Side-chain chemistry at the interface of a minibinder and a protein-tyrosine-phosphatase

A surface that mixes hydrophobic side chains with charges of both signs poses an awkward problem: a partner must cover the nonpolar parts while compensating any polar groups that it takes out of water. The site considered here, on a protein-tyrosine-phosphatase from Peronosporaceae, is such a surface, formed from helices, loops and a short strand.

The target sequence, possibly one domain of the protein, is: MSFMPHVNDLVSRGVRAVVNMCDEYAGPEKQYKRQHIQQLRLPTVDHAEPSLSALEAAVSFIRAQKQRGVRTYVHCKAGSGRSAAVALCWLVAHRGMTPQEAQTYLNEKRQVRPSLYLQPNVRAFCNKISGE

The starting minibinder, of 76 residues, is: DNFFERYYRNASPEEKRAFLRRLRRLARSDDLDPEMRRKVREFVRRAEGDGDASPEEVRSFMAAYRRHLFSGFDGQ

The two are predicted to dock like this:
């Protein structure tokens, strides 16, 4: 079974941007081009935490797309939390949450790693938000 | 009730002030659509007025805030 919605499903949701956190899967790049979907690839080894630069790039990309009215889909595989780490950083950077609030909220909503907010790169990301 | 309603209801005065400061910063940013920005500003005004926001005001705001968290952002 595919861990991804079909490109047609993404289009029907109004998605025209994708953040792909997989190093193991390039995504359907030909179909994305055909449907005018911009893919940002931020390859992260499955089961590893994303790099700080990947977290920053993902969050910045989502914000830039949102400012243009473009909906962005963020995914990894059924993985341990690469895309969930991005979601946590988004909530902290752009939705007014503390890292602990974002972690607790995400755990309540779905199965994510219980300690994403303690990953070194996530901590570094979140400290820059509070330090600025 | 949702996570944010429980959080606010149980927060100390200092924790509430910190949360309201974050909401004020959020309302000044480009991160909210106009409808949500208005709701954030109104909630902050009510919460900082004489007496805290009422339980119904807290519940109503936190429901809207929860629905807004991932607007424009989809995920697994």
């Amino acid at each position: 079974m595919s861990f991804m919605p079909h490109v047609n499903d993404l289009v029907s949701r109004g998605v025209r941007a994708v953040v792909n956190m997989c190093d193991e899967y390039a995504g359907p790049e030909k179909q994305y081009k055909r449907q005018h979907i911009q893919q940002l690839r931020l390859p992260t080894v499955d089961h590893a935490e994303p790099s700080l630069s990947a977290l920053e790039a993902a969050v910045s990309f989502i914000r830039a797309q949102k400012q243009r009215g473009v909906r962005t889909y963020v995914h990894c595989k059924a993985g341990s939390g690469r895309s969930a780490a991005v979601a946590l950083c988004w909530l902290v950077a752009h939705r007014g949450m503390t890292p602990q609030e974002a972690q607790t909220y995400l755990n309540e909503k779905r199965q994510v790693r219980p300690s994403l907010y303690l990953q070194p790169n996530v901590r570094a990301f979140c400290n820059k938000i509070s330090g600025e | 009730d949702n996570f944010f309603e429980r959080y606010y209801r149980n927060a100390s005065p200092e924790e509430k002030r910190a949360f309201l400061r974050r909401l004020r910063r959020l309302a000044r940013s480009d991160d909210l659509d106009p409808e949500m920005r208005r709701k954030v500003r109104e909630f902050v005004r009510r919460a900082e007025g004489d007496g805290d926001a009422s339980p119904e005001e807290v519940r109503s705001f936190m429901a809207a805030y929860r629905r807004h968290l991932f607007s424009g952002f989809d995920g697994q």

All structures and outcomes are computational predictions, and none has been confirmed by experiment. Each step applies one or more edits to the template, meaning the best design so far, and is judged against it.

The first step, F3L+R22M+L69Y, underperforms greatly in silico. In the template, binder Phe3 lies along the target helix bearing Tyr105, binder Arg22 pairs with target Glu101, and binder Leu69 nestles among target Leu91, Arg95, Met97 and Tyr105. The variant cannot be placed reliably, and no single edit can be blamed.

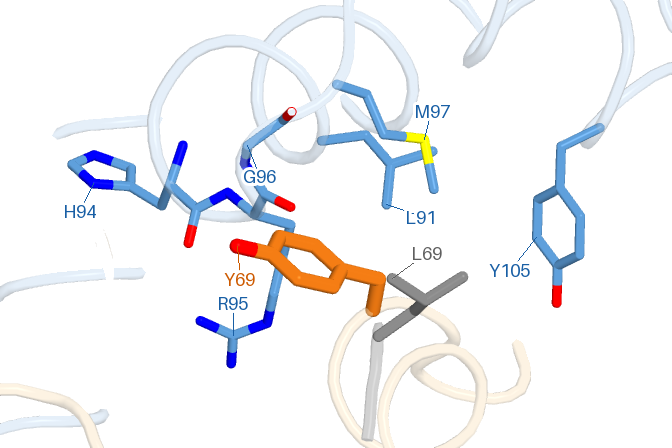
L69Y, laid onto the template's pose near target Leu91, Arg95, Met97 and Tyr105, with the old side chain gray, the new one orange and the target's residues blue. Here and below, any dashes link polar atoms that lie close in one sampled model; only those that persist from model to model count as bonds in the text.

With D74P alone, predicted affinity decreases sharply. Binder Asp74 pairs its backbone with those of target Thr72 and Val74, as in a β-sheet. Proline lacks an amide hydrogen and restricts the backbone, so it probably breaks this pairing, although no dependable structure is available to show it.

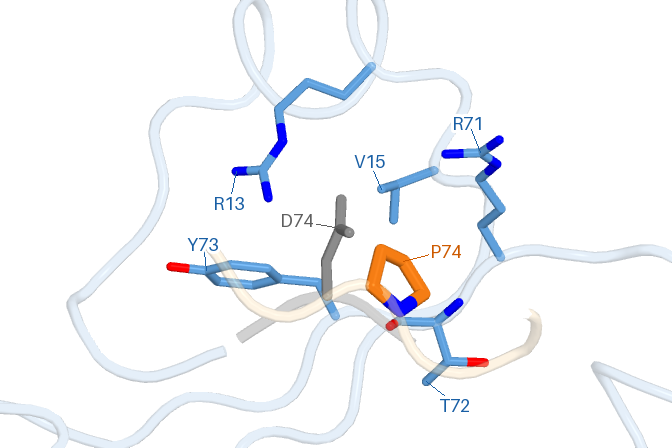
D74P beside target Arg71, Thr72 and Tyr73.

F4Y+R6K+F73W makes the modelled interaction much weaker. In the template, binder Phe4 rests on target Met97 and Tyr105, binder Arg6 pairs with target Glu108, and binder Phe73 fits among target Ile62, Val74, Ala87 and Trp90. Tryptophan may be too large there, but the edits are confounded and the new binding mode is uncertain.

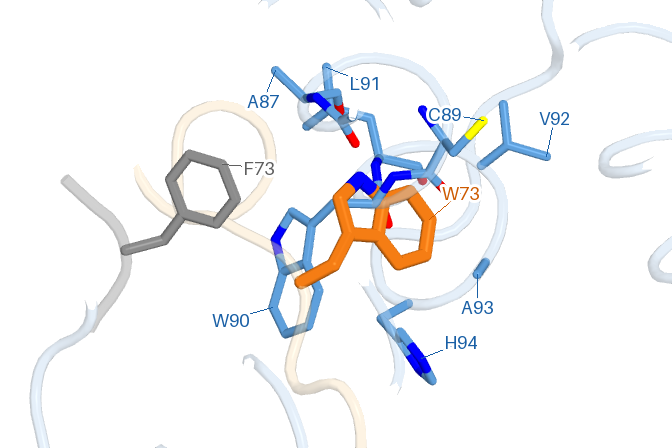
F73W, superimposed on the template's pose, near target Ala87, Trp90 and Leu91.

F3R+D31E+F73Y is expected to reduce affinity severely. The edits put a charge in place of binder Phe3, lengthen the acid that meets target Arg63 and His94, and add a hydroxyl to binder Phe73 in largely nonpolar surroundings. Burying that hydroxyl could be costly, but no trustworthy complex emerges to test the idea.

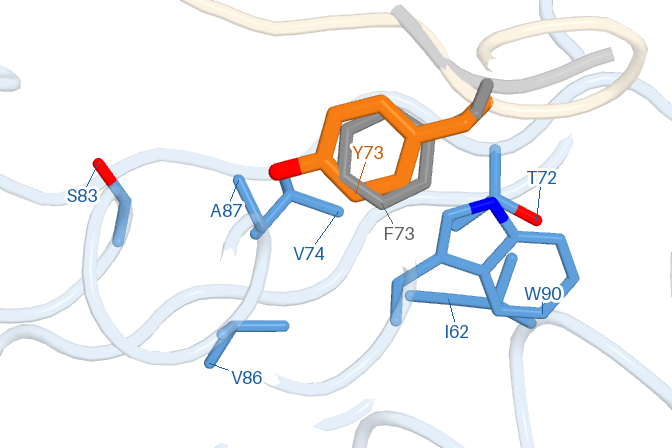
F73Y among target Ile62, Val74, Ala87 and Trp90.

For Y7S+L26Q+L69Y, predicted affinity falls steeply. In the template, binder Tyr7 hydrogen-bonds to target Glu101 and binder Leu26 leans on target Arg95, whereas the variant's placement is unresolved. The recurrence of L69Y suggests crowding by the ring without proving it.

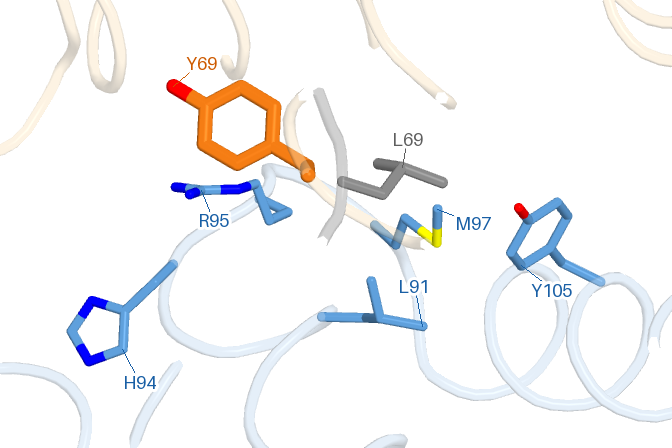
L69Y, overlaid on the template's pose, with target Leu91, Arg95, Met97 and Tyr105.

F4R+S71Y+G75Y underperforms in silico. The new binder Tyr75 reaches target Ala84, Ala87, Leu106 and Arg110, which glycine could not. However, binder positions 3 and 4 lose target Tyr105, Tyr7 leaves target Glu101, and position 71 gives up its hydrogen bond to target Arg95. These losses may outweigh the added packing.

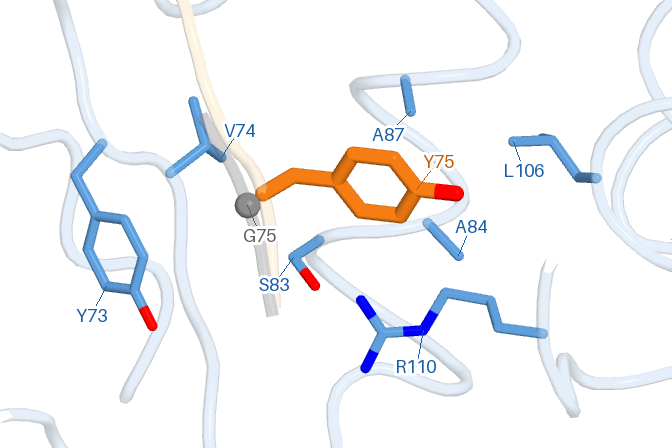
G75Y with target Val74, Ala84, Ala87, Leu106 and Arg110.

Under Y65N+L69F+D74F, the modelled interaction gets far weaker. The edits remove the binder tyrosine that hydrogen-bonds to the backbone of target Arg95, enlarge binder Leu69, and put a ring in place of the acid beside target Arg71. Without a credible structure, their effects cannot be separated.

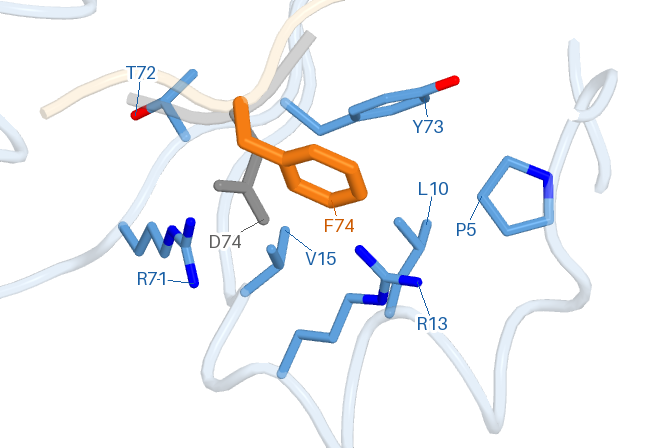
D74F near target Arg13, Val15, Arg71 and Tyr73.

R66E outperforms the template in silico by a wide margin. Binder Arg66 sits close to target Lys109, a like charge. Glutamate forms a salt bridge with that lysine, and also packs against and hydrogen-bonds to target Tyr105. Turning repulsion into attraction is the likely source of the gain, and this variant becomes the template.

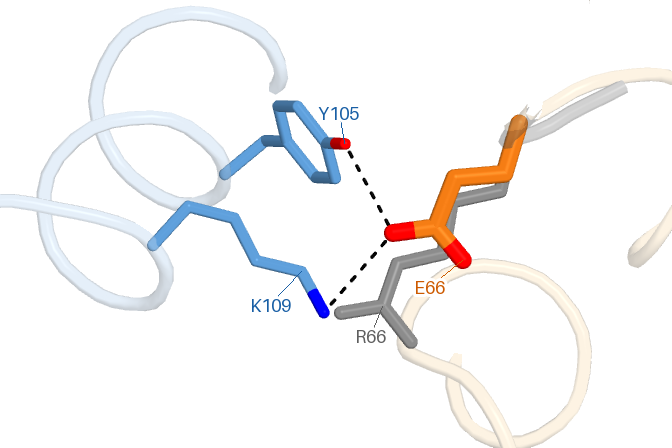
R66E beside target Tyr105 and Lys109.

E66V is expected to reduce affinity greatly. Valine still touches target Tyr105 but can neither hydrogen-bond to it nor pair with target Lys109. Merely avoiding a positive charge therefore seems insufficient: the carboxylate makes its own contribution, and binder Glu66 is retained.

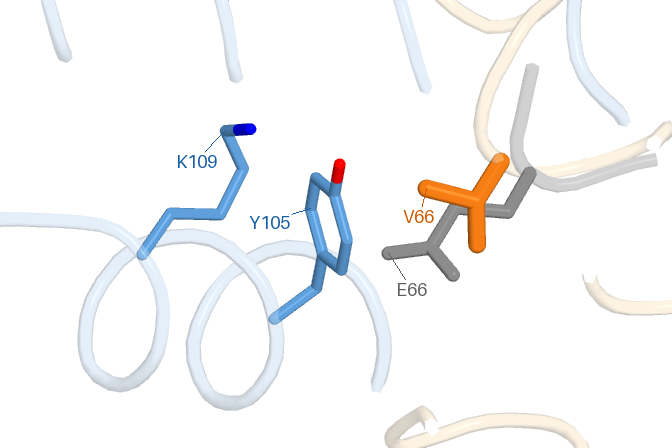
E66V beside target Tyr105 and Lys109.

After L69V, predicted affinity decreases markedly. Valine keeps contact with target Met97 and Tyr105, but loses the packing against target Leu91 and Arg95 and the backbone hydrogen bond to target Trp90. Binder Glu66 also loses its hydrogen bond to target Tyr105. A shorter, β-branched side chain apparently fills this recess less well than leucine.

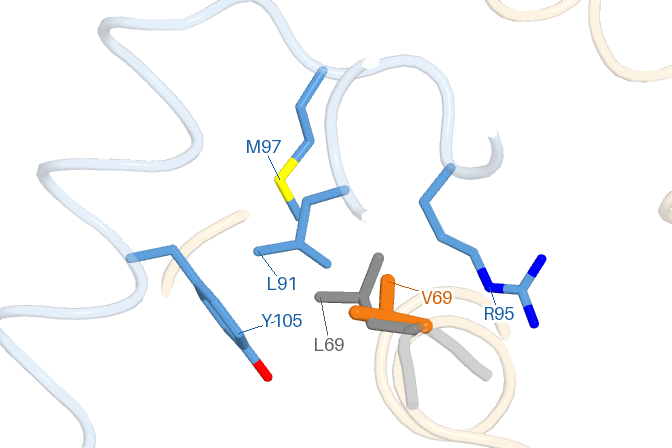
L69V among target Leu91, Arg95, Met97 and Tyr105.

L69V+F73M+D74E underperforms heavily in silico. Binder Met73 meets the same target residues as phenylalanine, and binder Glu74 keeps the strand pairing while adding a salt bridge to target Arg13. Since L69V is very damaging alone, it could account for the result, leaving the other edits unjudged.

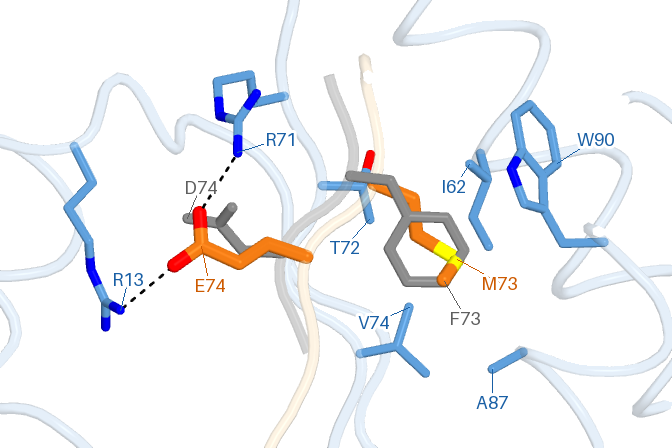
D74E and F73M with target Arg13, Ile62, Arg71 and Trp90.

With H68M+S71D+F73M, the modelled interaction gets stronger. Binder Ser71 only grazes target Lys66 and Arg95 in the current template, whereas aspartate forms salt bridges with both. Binder Met68 preserves the histidine's contacts with target Arg95. Binder Met73 keeps target Ile62 and Trp90, releases target Val74 and Ala87, and gains a backbone hydrogen bond to target Arg71. The new charge pairing is a plausible cause, though it is not isolated, and all three edits enter the template.

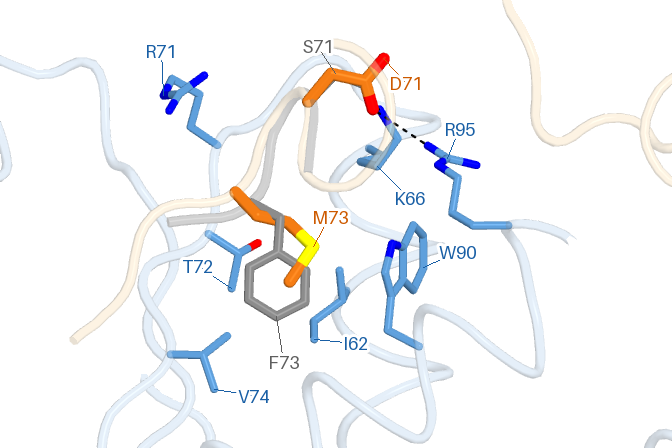
F73M and S71D with target Ile62, Lys66, Trp90 and Arg95.

D31E leaves predicted affinity essentially unchanged. Either acid forms a salt bridge with target Arg63 and a hydrogen bond with target His94, so this binder loop appears to accommodate an extra methylene group. The template keeps Asp31.

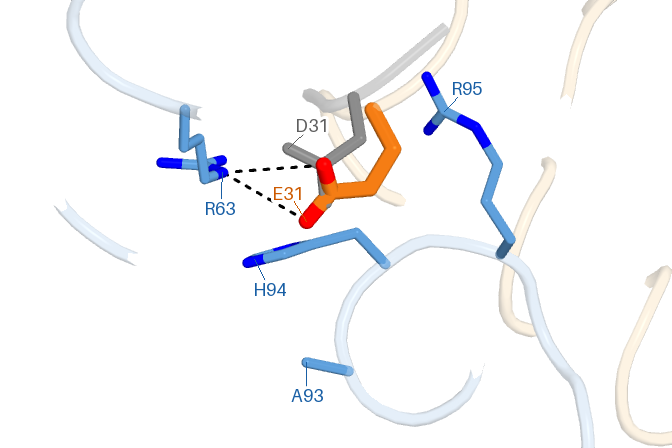
D31E near target Arg63 and His94.

L26R weakens the modelled interaction substantially. Arginine still lies against target Arg95 and also reaches target Gly96, but binder Asp71 loses its salt bridge to that Arg95, and binder Asp31 its packing on target His94. An added cation beside a target arginine probably disturbs the surrounding charge network.

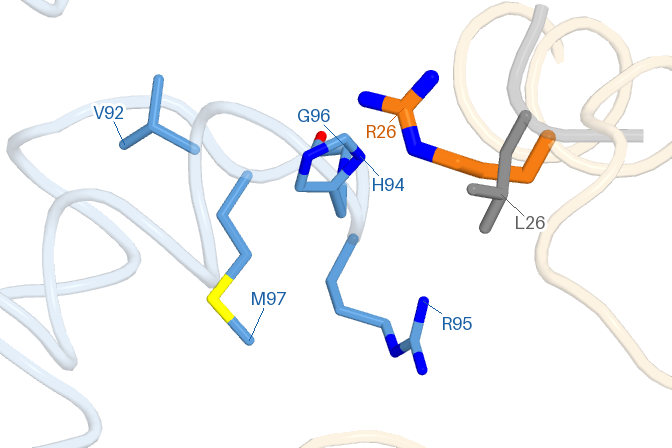
L26R near target His94, Arg95 and Gly96.

F3L+L26Y+Y65F brings a large decrease in predicted affinity. Binder Leu3 no longer reaches target Glu108, and binder Phe65 lacks the hydroxyl that bonds to the backbone of target Arg95. Binder Tyr26 adds contact with target His94, while binder Tyr7 loses its hydrogen bond to target Glu101. Any of these changes may contribute.

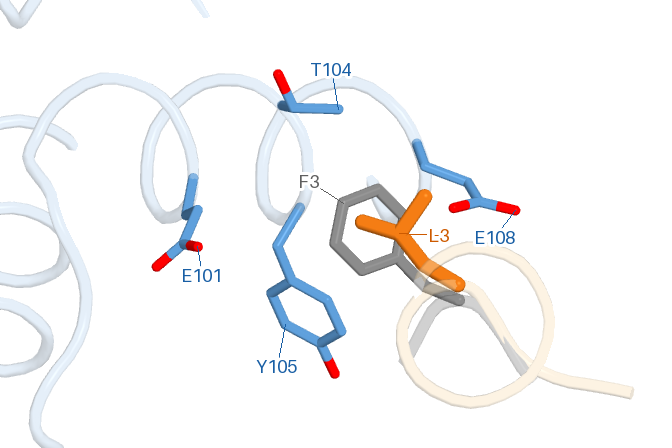
F3L against target Glu101, Thr104, Tyr105 and Glu108.

F4M performs on a par with the template in silico. Methionine covers target Met97 and Tyr105 as phenylalanine does, which suggests that nonpolar bulk matters here more than aromaticity. The edit is not carried forward.

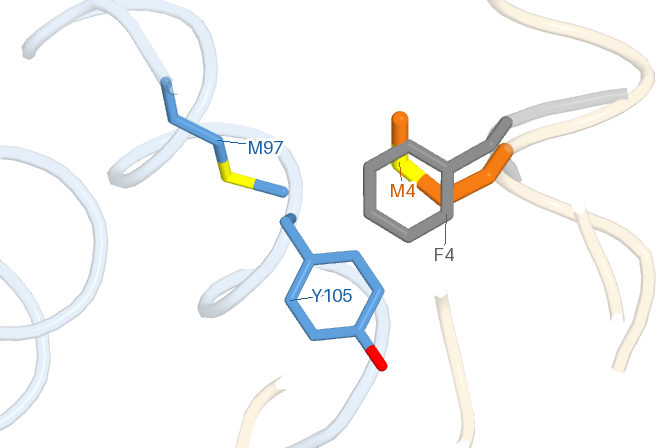
F4M beside target Met97 and Tyr105.

R6E+Y65F+Q76F is expected to reduce affinity. Reversing the charge of binder Arg6 removes its salt bridge to target Glu108, and Y65F again forfeits the hydrogen bond to target Arg95. Binder Phe76 trades hydrogen bonds to the backbone of target Cys76, Lys77 and Gly79 for packing around target Ala84, Ala87 and Leu106. As with G75Y, a ring in this patch does not rescue the combination.

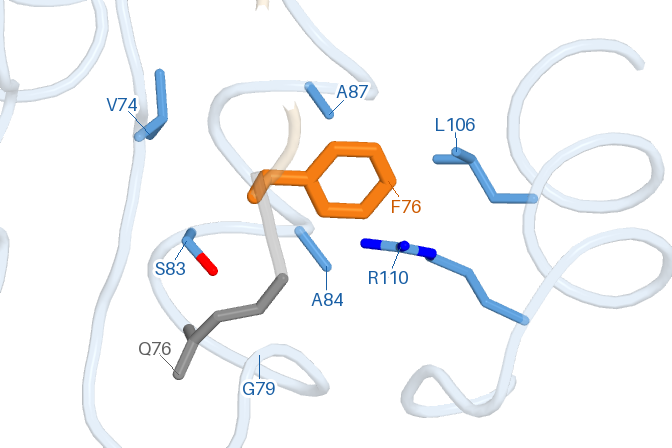
Q76F with target Gly79, Ala84, Ala87, Leu106 and Arg110.

For F3M+L32I+Y65V, predicted affinity decreases. Binder Met3 loses target Thr104, binder Val65 makes no lasting contact, and binder position 32 remains marginal to the interface. Loss of the Tyr65 hydrogen bond is again a possible cause, but binder Tyr7 and Arg22 also shed contacts.

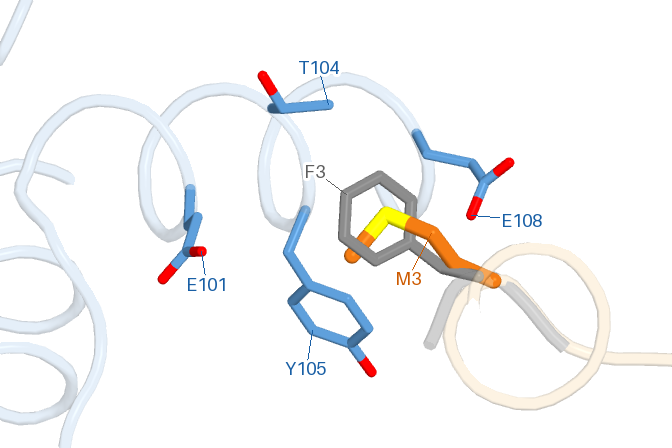
F3M against target Glu101, Thr104, Tyr105 and Glu108.

The best design overall carries R66E+H68M+S71D+F73M and far outperforms the starting design in silico, with a confidently predicted interface.

Its sequence is: DNFFERYYRNASPEEKRAFLRRLRRLARSDDLDPEMRRKVREFVRRAEGDGDASPEEVRSFMAAYERMLFDGMDGQ

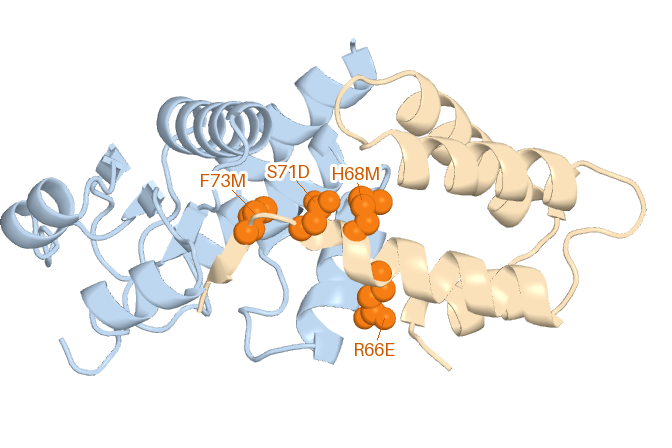
The whole final complex, with the target pale blue, the binder pale orange and the side chains that differ from the start as orange spheres.

Taken together, the predictions favor a binder that presents acids to the target's basic residues. The clearest case is binder Glu66 opposite target Lys109, where arginine and valine both fare far worse. Binder Asp71, facing target Lys66 and Arg95, fits the same pattern, as does either acid at binder position 31, facing target Arg63. The preference is local, since the best design also keeps Arg6 and Arg22 against target Glu108 and Glu101.

For nonpolar packing, the predictions favor leucine at binder position 69, next to Phe70, which lies against target Trp90 and Leu91 and is never edited. Binder position 4 accepts phenylalanine or methionine, and methionine serves at position 73 in the best design. They also favor a residue at binder position 74 whose backbone can pair with the target strand. Keeping binder Phe3, Tyr65 and Gln76 is supported more tentatively, because these change only in combinations.

The changes most clearly disfavored in the binder are loss of the acid at position 66, valine at 69, proline at 74 and arginine at 26. Aromatic rings at 69 and rings larger than phenylalanine's at 73 are also suspect, although neither is tested alone.